User: The surface to cover on the target, a DUF4258 domain-containing protein from Entotheonella, is mostly exposed β-strand, edged by loops and one helix residue. It mixes greasy patches with acidic and basic side chains. The binder is a nanobody, and both chains are numbered sequentially from their first residue.
Target: MQWPDWWEWELEISPHVEKRMGDRDFTEIDLRTMLENADAYRTDVVEGRWLIETQHRRNRWHVIVEPDPVESLLVVITAYPVDR
Starting binder: QVQLVESGGGSVQAGGSLRLSCAASGSVFRINNAGWYRQAPGKQRELVAAIFGPDYTDYADFVKGRFTISRDNAKNTVYLQMNSLKPEDTAVYYCKAVVYLSSGGGDPGSYWGQGTQVTVSS

Predicted complex (target, then binder):
């Protein structure tokens, strides 16, 4: 799979995601592993945001990211498990 | 074939309320992420509100506090509750959603609805 240039940018983890890490029992290492092992990416409902399809603990997960070309950062907006 | 169908539009006096619905039809397993957009005559279509996953919501500055986006997964429906409506909210409102199909096998697709008119009189 060929990823866009912004895939290589430095991650910025939002305060929302930091809170969800505690609530949903996953770590920053888990998040980075999910991104490294992602299966697919596509545009989402808001321009400039992308839906990243991945897995964590044998469940399907989505990670929503927004590239910030001004700061050259890949902002993680949210991450959640997908119900079956 | 997936279709998003908006409803709940209509005419209301300033200060009133409306609730818009966006229901997915066809072989839809689930609405994943959704957004509401609006377009007034002579203007560009603009984001009003979006919902990502179970609990992340985002609102345009002009509507924050008056409108609430929500989702009912059991009904494959997204809502926009609009309170304290102003004449400048007059527009056609569109929903956009990423959906998974019941038949499986395909990637999730992004779809637009046909729109519902909201008219707010002073």
């Amino acid at each position: 799979m060929q990823w866009p240039d912004w895939w290589e940018w430095e991650l910025e983890i939002s305060p929302h995601v930091e809170k969800r890490m505690g609530d949903r029992d996953f770590t920053e290492i888990d998040l980075r592993t999910m991104l490294e092992n992602a299966d697919a990416y596509r545009t989402d409902v808001v321009e400039g945001r992308w839906l990243i399809e991945t897995q964590h603990r044998r469940n399907r997960w989505h990670v929503i990211v927004e590239p910030d070309p001004v700061e050259s950062l890949l902002v993680v907006i949210t991450a959640y498990p997908v119900d079956r | 074939q997936v279709q998003l169908v908006e409803s709940g539009g209509g005419s209301v006096q300033a200060g009133g309320s409306l609730r818009l619905s966006c229901a997915a039809s066809g072989s839809v397993f689930r609405i994943n992420n959704a957004g509401w957009y609006r377009q007034a005559p002579g203007k560009q279509r603009e984001l009003v509100a979006a919902i990502f996953g179970p609990d992340y919501t985002d609102y345009a500055d002009f509507v924050k506090g008056r409108f609430t986006i929500s989702r009912d997964n059991a009904k494959n429906t997204v809502y926009l509750q609009m309170n304290s409506l102003k004449p400048e909210d007059t527009a056609v409102y569109y929903c956009k959603a990423v959906v998974y199909l019941s038949s499986g096998g395909g990637d999730p697709g992004s779809y637009w609805g046909q729109g519902t008119q909201v008219t707010v009189s002073s």
How does the starting binder sit there?

Reply: Its CDR2 supplies much of the greasy contact: F52 lies on D44, V45, V46, R49 and I64, while Y56 covers H16, I77 and T78. Beside them, D58 forms a salt bridge with R49. From CDR1, N33 reaches D44, V45 and Y80. In CDR3, K96 rests on V45 and P108 on R42. None of this has been measured in a lab: the structures are computed, and each effect is called from how a prediction model rates the interface.

User: Round one is N to Y at position 32, in CDR1. The binder's N32 hydrogen-bonds to the target's H62 and Y80. What does the substitution do?

Reply: It is computed to be favorable, so Y32 joins the parent. The new side chain packs against H62, Y80 and V82 and hydrogen-bonds to the backbone of D83. A likely reason is that a large aromatic ring covers more of this patch than a small amide can.

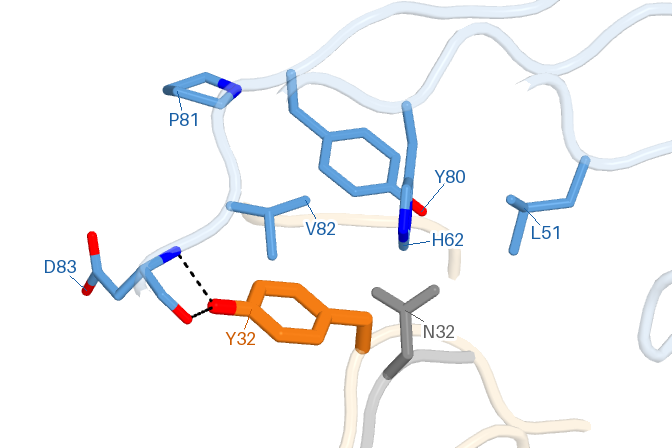
N to Y at position 32, with the old side chain gray, the new one orange and target residues including H62, Y80 and V82 blue. These views use one predicted model apiece and draw its polar contacts as dashes; the discussion ignores those that don't recur across predictions.

User: Next is Y to S at position 100, in CDR3. In the parent, Y100 hydrogen-bonds to H62 and packs on H62 and V82. Does that matter?

Reply: Apparently not: the substitution is computed to be neutral, and the parent keeps Y100. S100 has no lasting contact with the target, and Y32 loses its bond to the D83 backbone. Perhaps the tyrosine's contacts at this edge contribute little to the predicted binding.

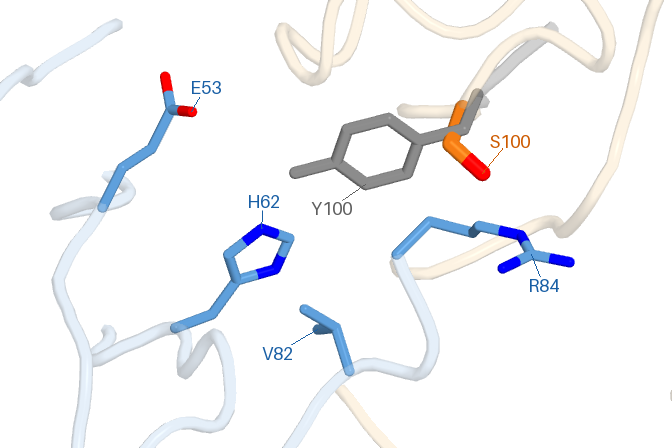
Y to S at position 100, near target residues H62 and V82.

User: The following round combines V to W at 98, Y to R at 100 and D to E at 107, all in CDR3. V98 only brushes D44, V45 and L51; Y100 touches H62 and V82; D107 sits near E53, a like charge. How does the trio fare?

Reply: It is computed to be strongly unfavorable, and the parent stands. The model can't place this variant reliably, so there are no new contacts to interpret. Nor can the blame be divided among the three substitutions.

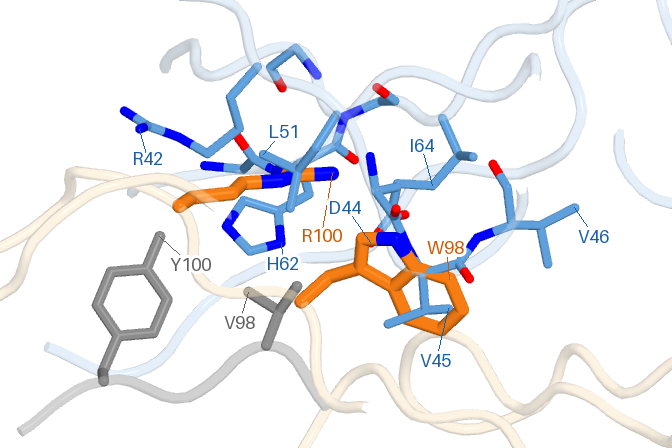
V to W at 98 and Y to R at 100, laid onto the earlier design's pose near target residues V45, L51 and H62.

User: What about A to I at 34 and G to V at 35, in CDR1, with Y to F at 56 in CDR2? A34 and G35 graze V45, and Y56 packs on H16, I77 and T78.

Reply: Together they are computed to be strongly unfavorable, so none is kept. F56 holds all of Y56's packing, I34 still grazes V45, and V35 now packs on V45 and V46. Elsewhere, Y32 leaves H62, N33 stops packing on D44, and F52 comes off V45. The added bulk at 34 and 35 may disturb those neighbors, but the round doesn't isolate it.

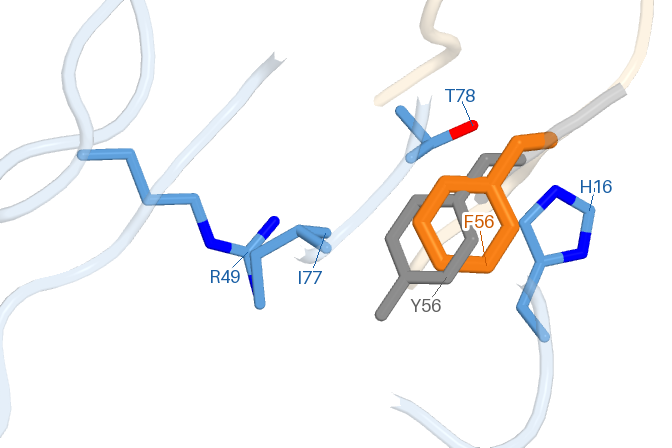
Y to F at position 56, beside target residues H16, I77 and T78.

User: Now N to D at 33, V to I at 98 and Y to Q at 100. N33 hydrogen-bonds to D44 and Y80 and packs on D44 and V45. V98 brushes D44, V45 and L51, and Y100 touches H62 and V82.

Reply: This combination is computed to be favorable, and all three substitutions enter the parent. I98 packs firmly on D44, V45 and L51. D33 keeps a hydrogen bond to Y80 but puts a negative charge near D44, while Q100 holds nothing steadily. The larger greasy side chain at 98 is a plausible contributor, though no variant here separates it from the others.

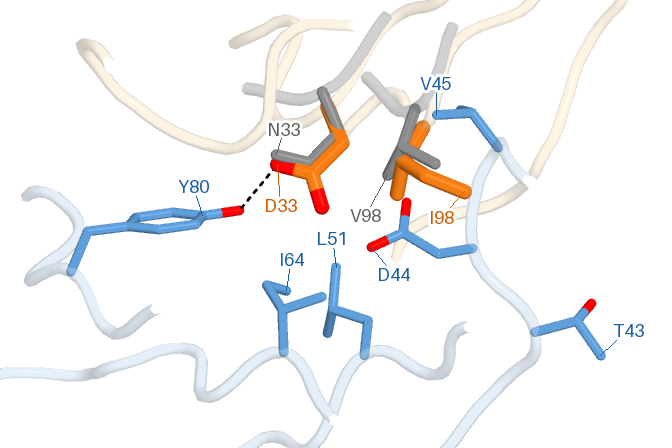
N to D at 33 and V to I at 98, near target residues D44, V45, L51 and Y80.

User: With that parent, the next round makes A to V at 34, G to V at 53 and I to P at 98. A34 grazes V45, G53 grazes Y80, and I98 packs on D44, V45 and L51. What is the result?

Reply: The set is computed to be strongly unfavorable. P98 keeps V45 and L51 but loses D44. V53 gains packing on Y80 and a bond from its own backbone to T78, yet P54 shifts from Y80 to R20, Y32 leaves H62, and F52 leaves D44. These losses may outweigh the gains, but no single substitution can be held responsible.

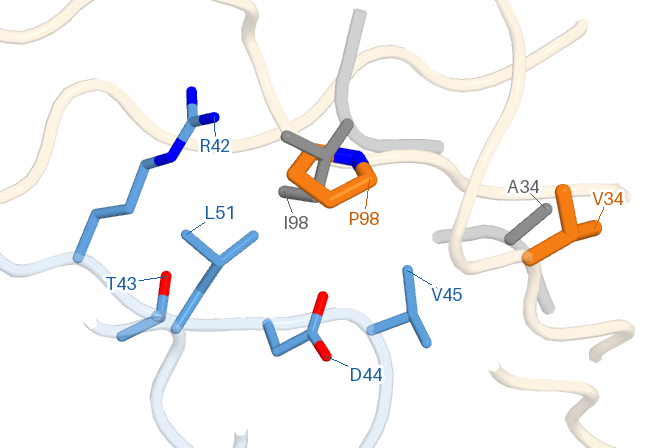
A to V at 34 and I to P at 98, near target residues D44, V45 and L51.

User: Then F to Y at 52, alone. F52 packs on D44, V45, V46, R49 and I64. Does adding a hydroxyl help?

Reply: No, this one is computed to be unfavorable. Y52 gains a hydrogen bond to R49 and touches T78, but it no longer packs on V45 or V46. The added polarity probably suits this greasy pocket less well.

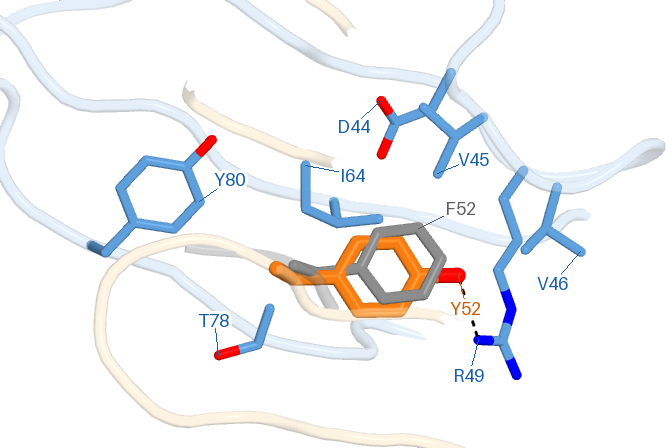
F to Y at position 52, among target residues V45, V46, R49 and I64.

User: Position 100 returns, this time Q to G. Q100 has no steady contact with the target. Can removing its side chain change anything?

Reply: It can: the substitution is computed to be favorable, and G100 enters the parent. G100 touches nothing steadily either. Nearby, F29 adds packing on V82, and R30 trades a salt bridge with D83 for a hydrogen bond to the backbone of R84. Those modest shifts don't clearly explain the gain.

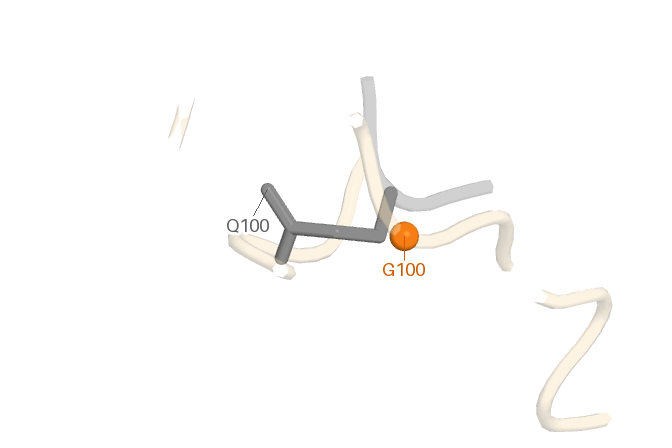
Q to G at position 100, where no target residue is close enough to be drawn.

User: P to W at 54 follows, in CDR2. P54 packs on Y80. What does a much larger side chain do?

Reply: It is computed to be unfavorable, despite reaching more of the target. W54 packs on R20, R24, W61, Y80 and P81, and its backbone bonds to R20. Meanwhile F29 loses V82, and F52 loses D44 and V46 while gaining T78. The bulk may be bought at the expense of its neighbors' packing.

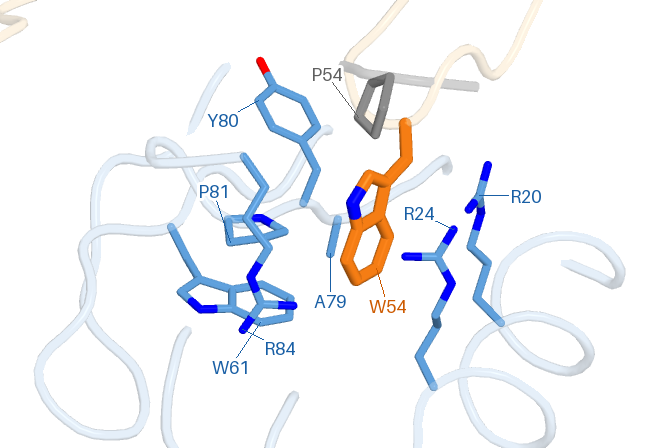
P to W at position 54, near target residues R20, R24, W61 and Y80.

User: Another trio: D to I at 33, Y to T at 56 and K to M at 96. D33 packs on D44, V45 and Y80 and hydrogen-bonds to Y80; Y56 packs on H16, I77 and T78; K96 packs on V45.

Reply: The trio is computed to be strongly unfavorable. Its placement is too uncertain to read new contacts from. Losing the aromatic ring at 56 could hurt, but the round can't single it out.

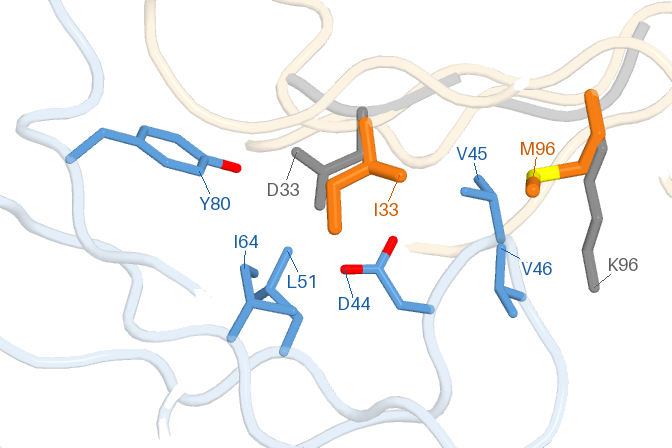
D to I at 33 and K to M at 96, laid onto the earlier design's pose near target residues D44, V45 and Y80.

User: D to E at 107 now comes by itself. D107 sits near E53, with like charges facing each other. Does a longer acid matter?

Reply: Its effect is computed to be neutral, so the parent keeps D107. E107 lightly touches R60 instead. Since the charge is unchanged, similar behavior is unsurprising.

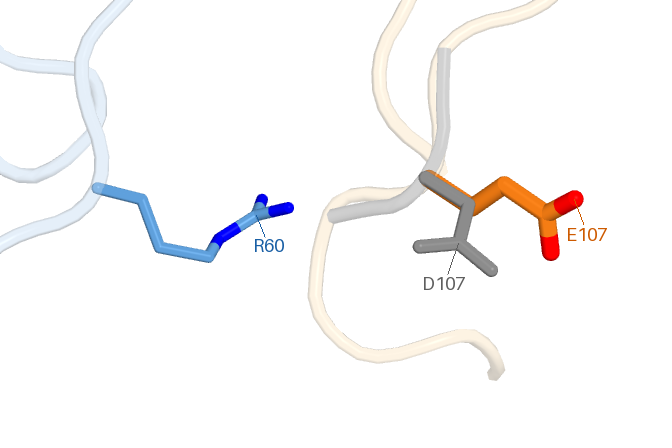
D to E at position 107, near target residue R60.

User: And G to A at 104, also in CDR3, where the glycine has no steady contact?

Reply: Again the prediction is neutral, and G104 stays. A104 just grazes R60; a single methyl group adds little here.

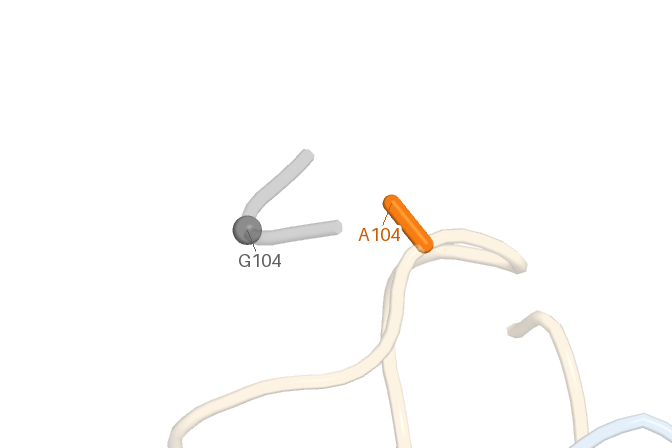
G to A at position 104, with the old binder laid onto the new pose and no target residue close enough to be drawn.

User: Next, Y to T at 32, G to F at 35 and D to W at 107 arrive together. Y32 packs on H62, Y80 and V82, G35 grazes V45, and D107 lies near E53.

Reply: As a group they are computed to be strongly unfavorable. The model finds no trustworthy placement, so the contacts can't say which substitution does the damage.

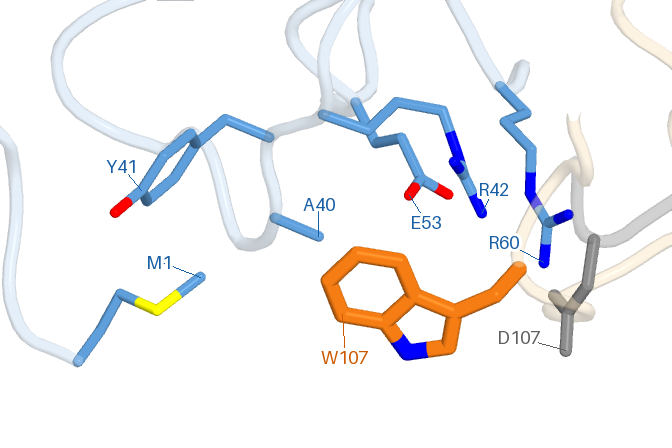
D to W at position 107, laid onto the earlier design's pose near target residues R42, E53 and R60.

User: Back to 52, now F to L. F52 still packs on D44, V45, V46, R49 and I64. Is the ring essential?

Reply: Seemingly not, as the swap is computed to be neutral; the parent keeps F52. L52 touches D44, V45, R49, I64, I77, T78 and Y80 only loosely, and F29 loses V82. Leucine's greasy character may be enough to compensate.

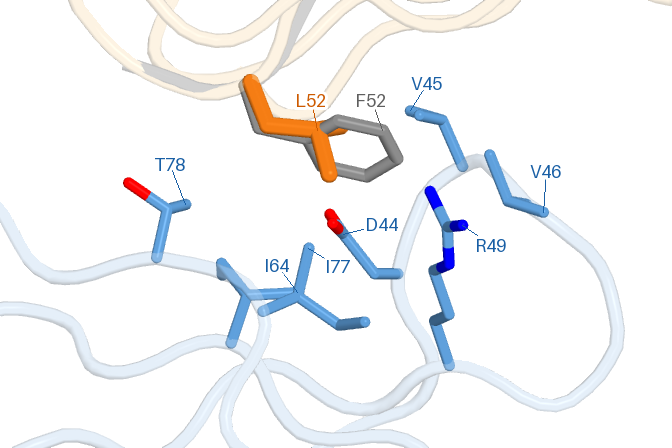
F to L at position 52, among target residues V45, R49, I64 and T78.

User: Then D to N at 33, G to F at 100 and P to G at 108. D33 contacts D44, V45 and Y80, G100 nothing steadily, and P108 packs on R42 and E53 while its backbone bonds to R42.

Reply: Jointly they are computed to be unfavorable. N33 regains a hydrogen bond to D44, and F100 packs on L51 and H62. G108 keeps the backbone bond but loses the packing, as expected without a side chain. Which change tips the balance remains unresolved.

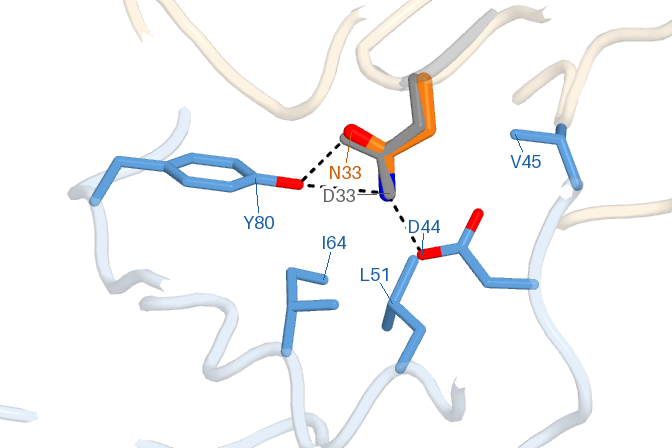
D to N at position 33, near target residues D44, V45 and Y80.

User: Finally, Y to D at 32. Y32 packs on H62, Y80 and V82. Could an acid work there?

Reply: It is computed to be unfavorable. D32 keeps only H62. D55 gains a salt bridge with R20, but R30 loses its bond to the R84 backbone. The likely cost is the lost aromatic packing on Y80 and V82.

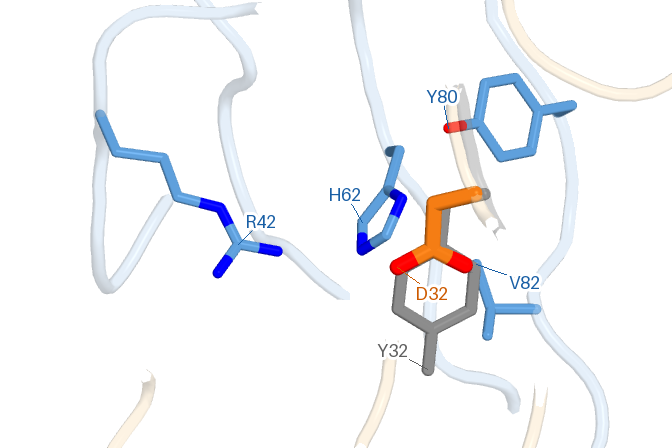
Y to D at position 32, near target residues H62, Y80 and V82.

User: So which design finishes best, and what does it carry?

Reply: The parent from the Q to G round does, with Y32, D33, I98 and G100. Its predicted advantage over the start is large, and its modelled interface is confident.
Final binder: QVQLVESGGGSVQAGGSLRLSCAASGSVFRIYDAGWYRQAPGKQRELVAAIFGPDYTDYADFVKGRFTISRDNAKNTVYLQMNSLKPEDTAVYYCKAIVGLSSGGGDPGSYWGQGTQVTVSS

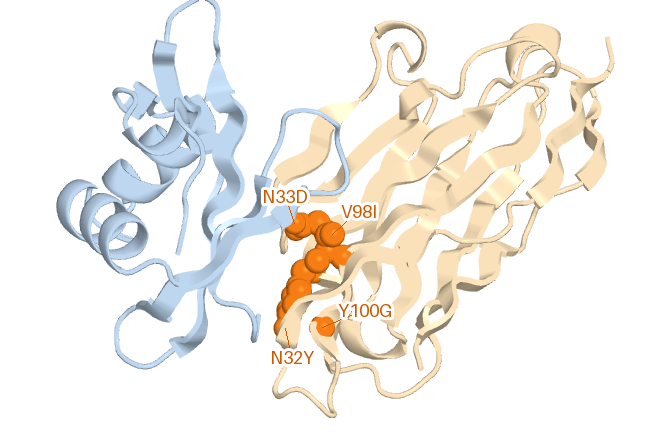
The whole final complex, target pale blue and binder pale orange, with the side chains that differ from the start as orange spheres.

User: What does this target want from a binder, then?

Reply: The predictions favor an aromatic residue at 32, over H62, Y80 and V82; asparagine and aspartate both do worse there. Position 52 wants a purely greasy side chain against V45 and I64: F and L score alike, Y worse. At 54, compact proline beats tryptophan.

At 100, glycine is favored over glutamine, and losing tyrosine's contacts costs nothing, so filling that spot looks unnecessary. Isoleucine at 98 fits the V45 and L51 patch, but its benefit, like that of D33, is known only from a combination. Position 107 accepts either acid, and 104 accepts glycine or alanine.

Y56 on H16, I77 and T78, and D58 paired with R49, look worth keeping, though Y56 changes only within losing groups and D58 is never tested. Be wary of added bulk at 34 and 35: each round containing it scores far worse, always alongside other changes. Above all, more contacts don't guarantee a better prediction, as W54 shows.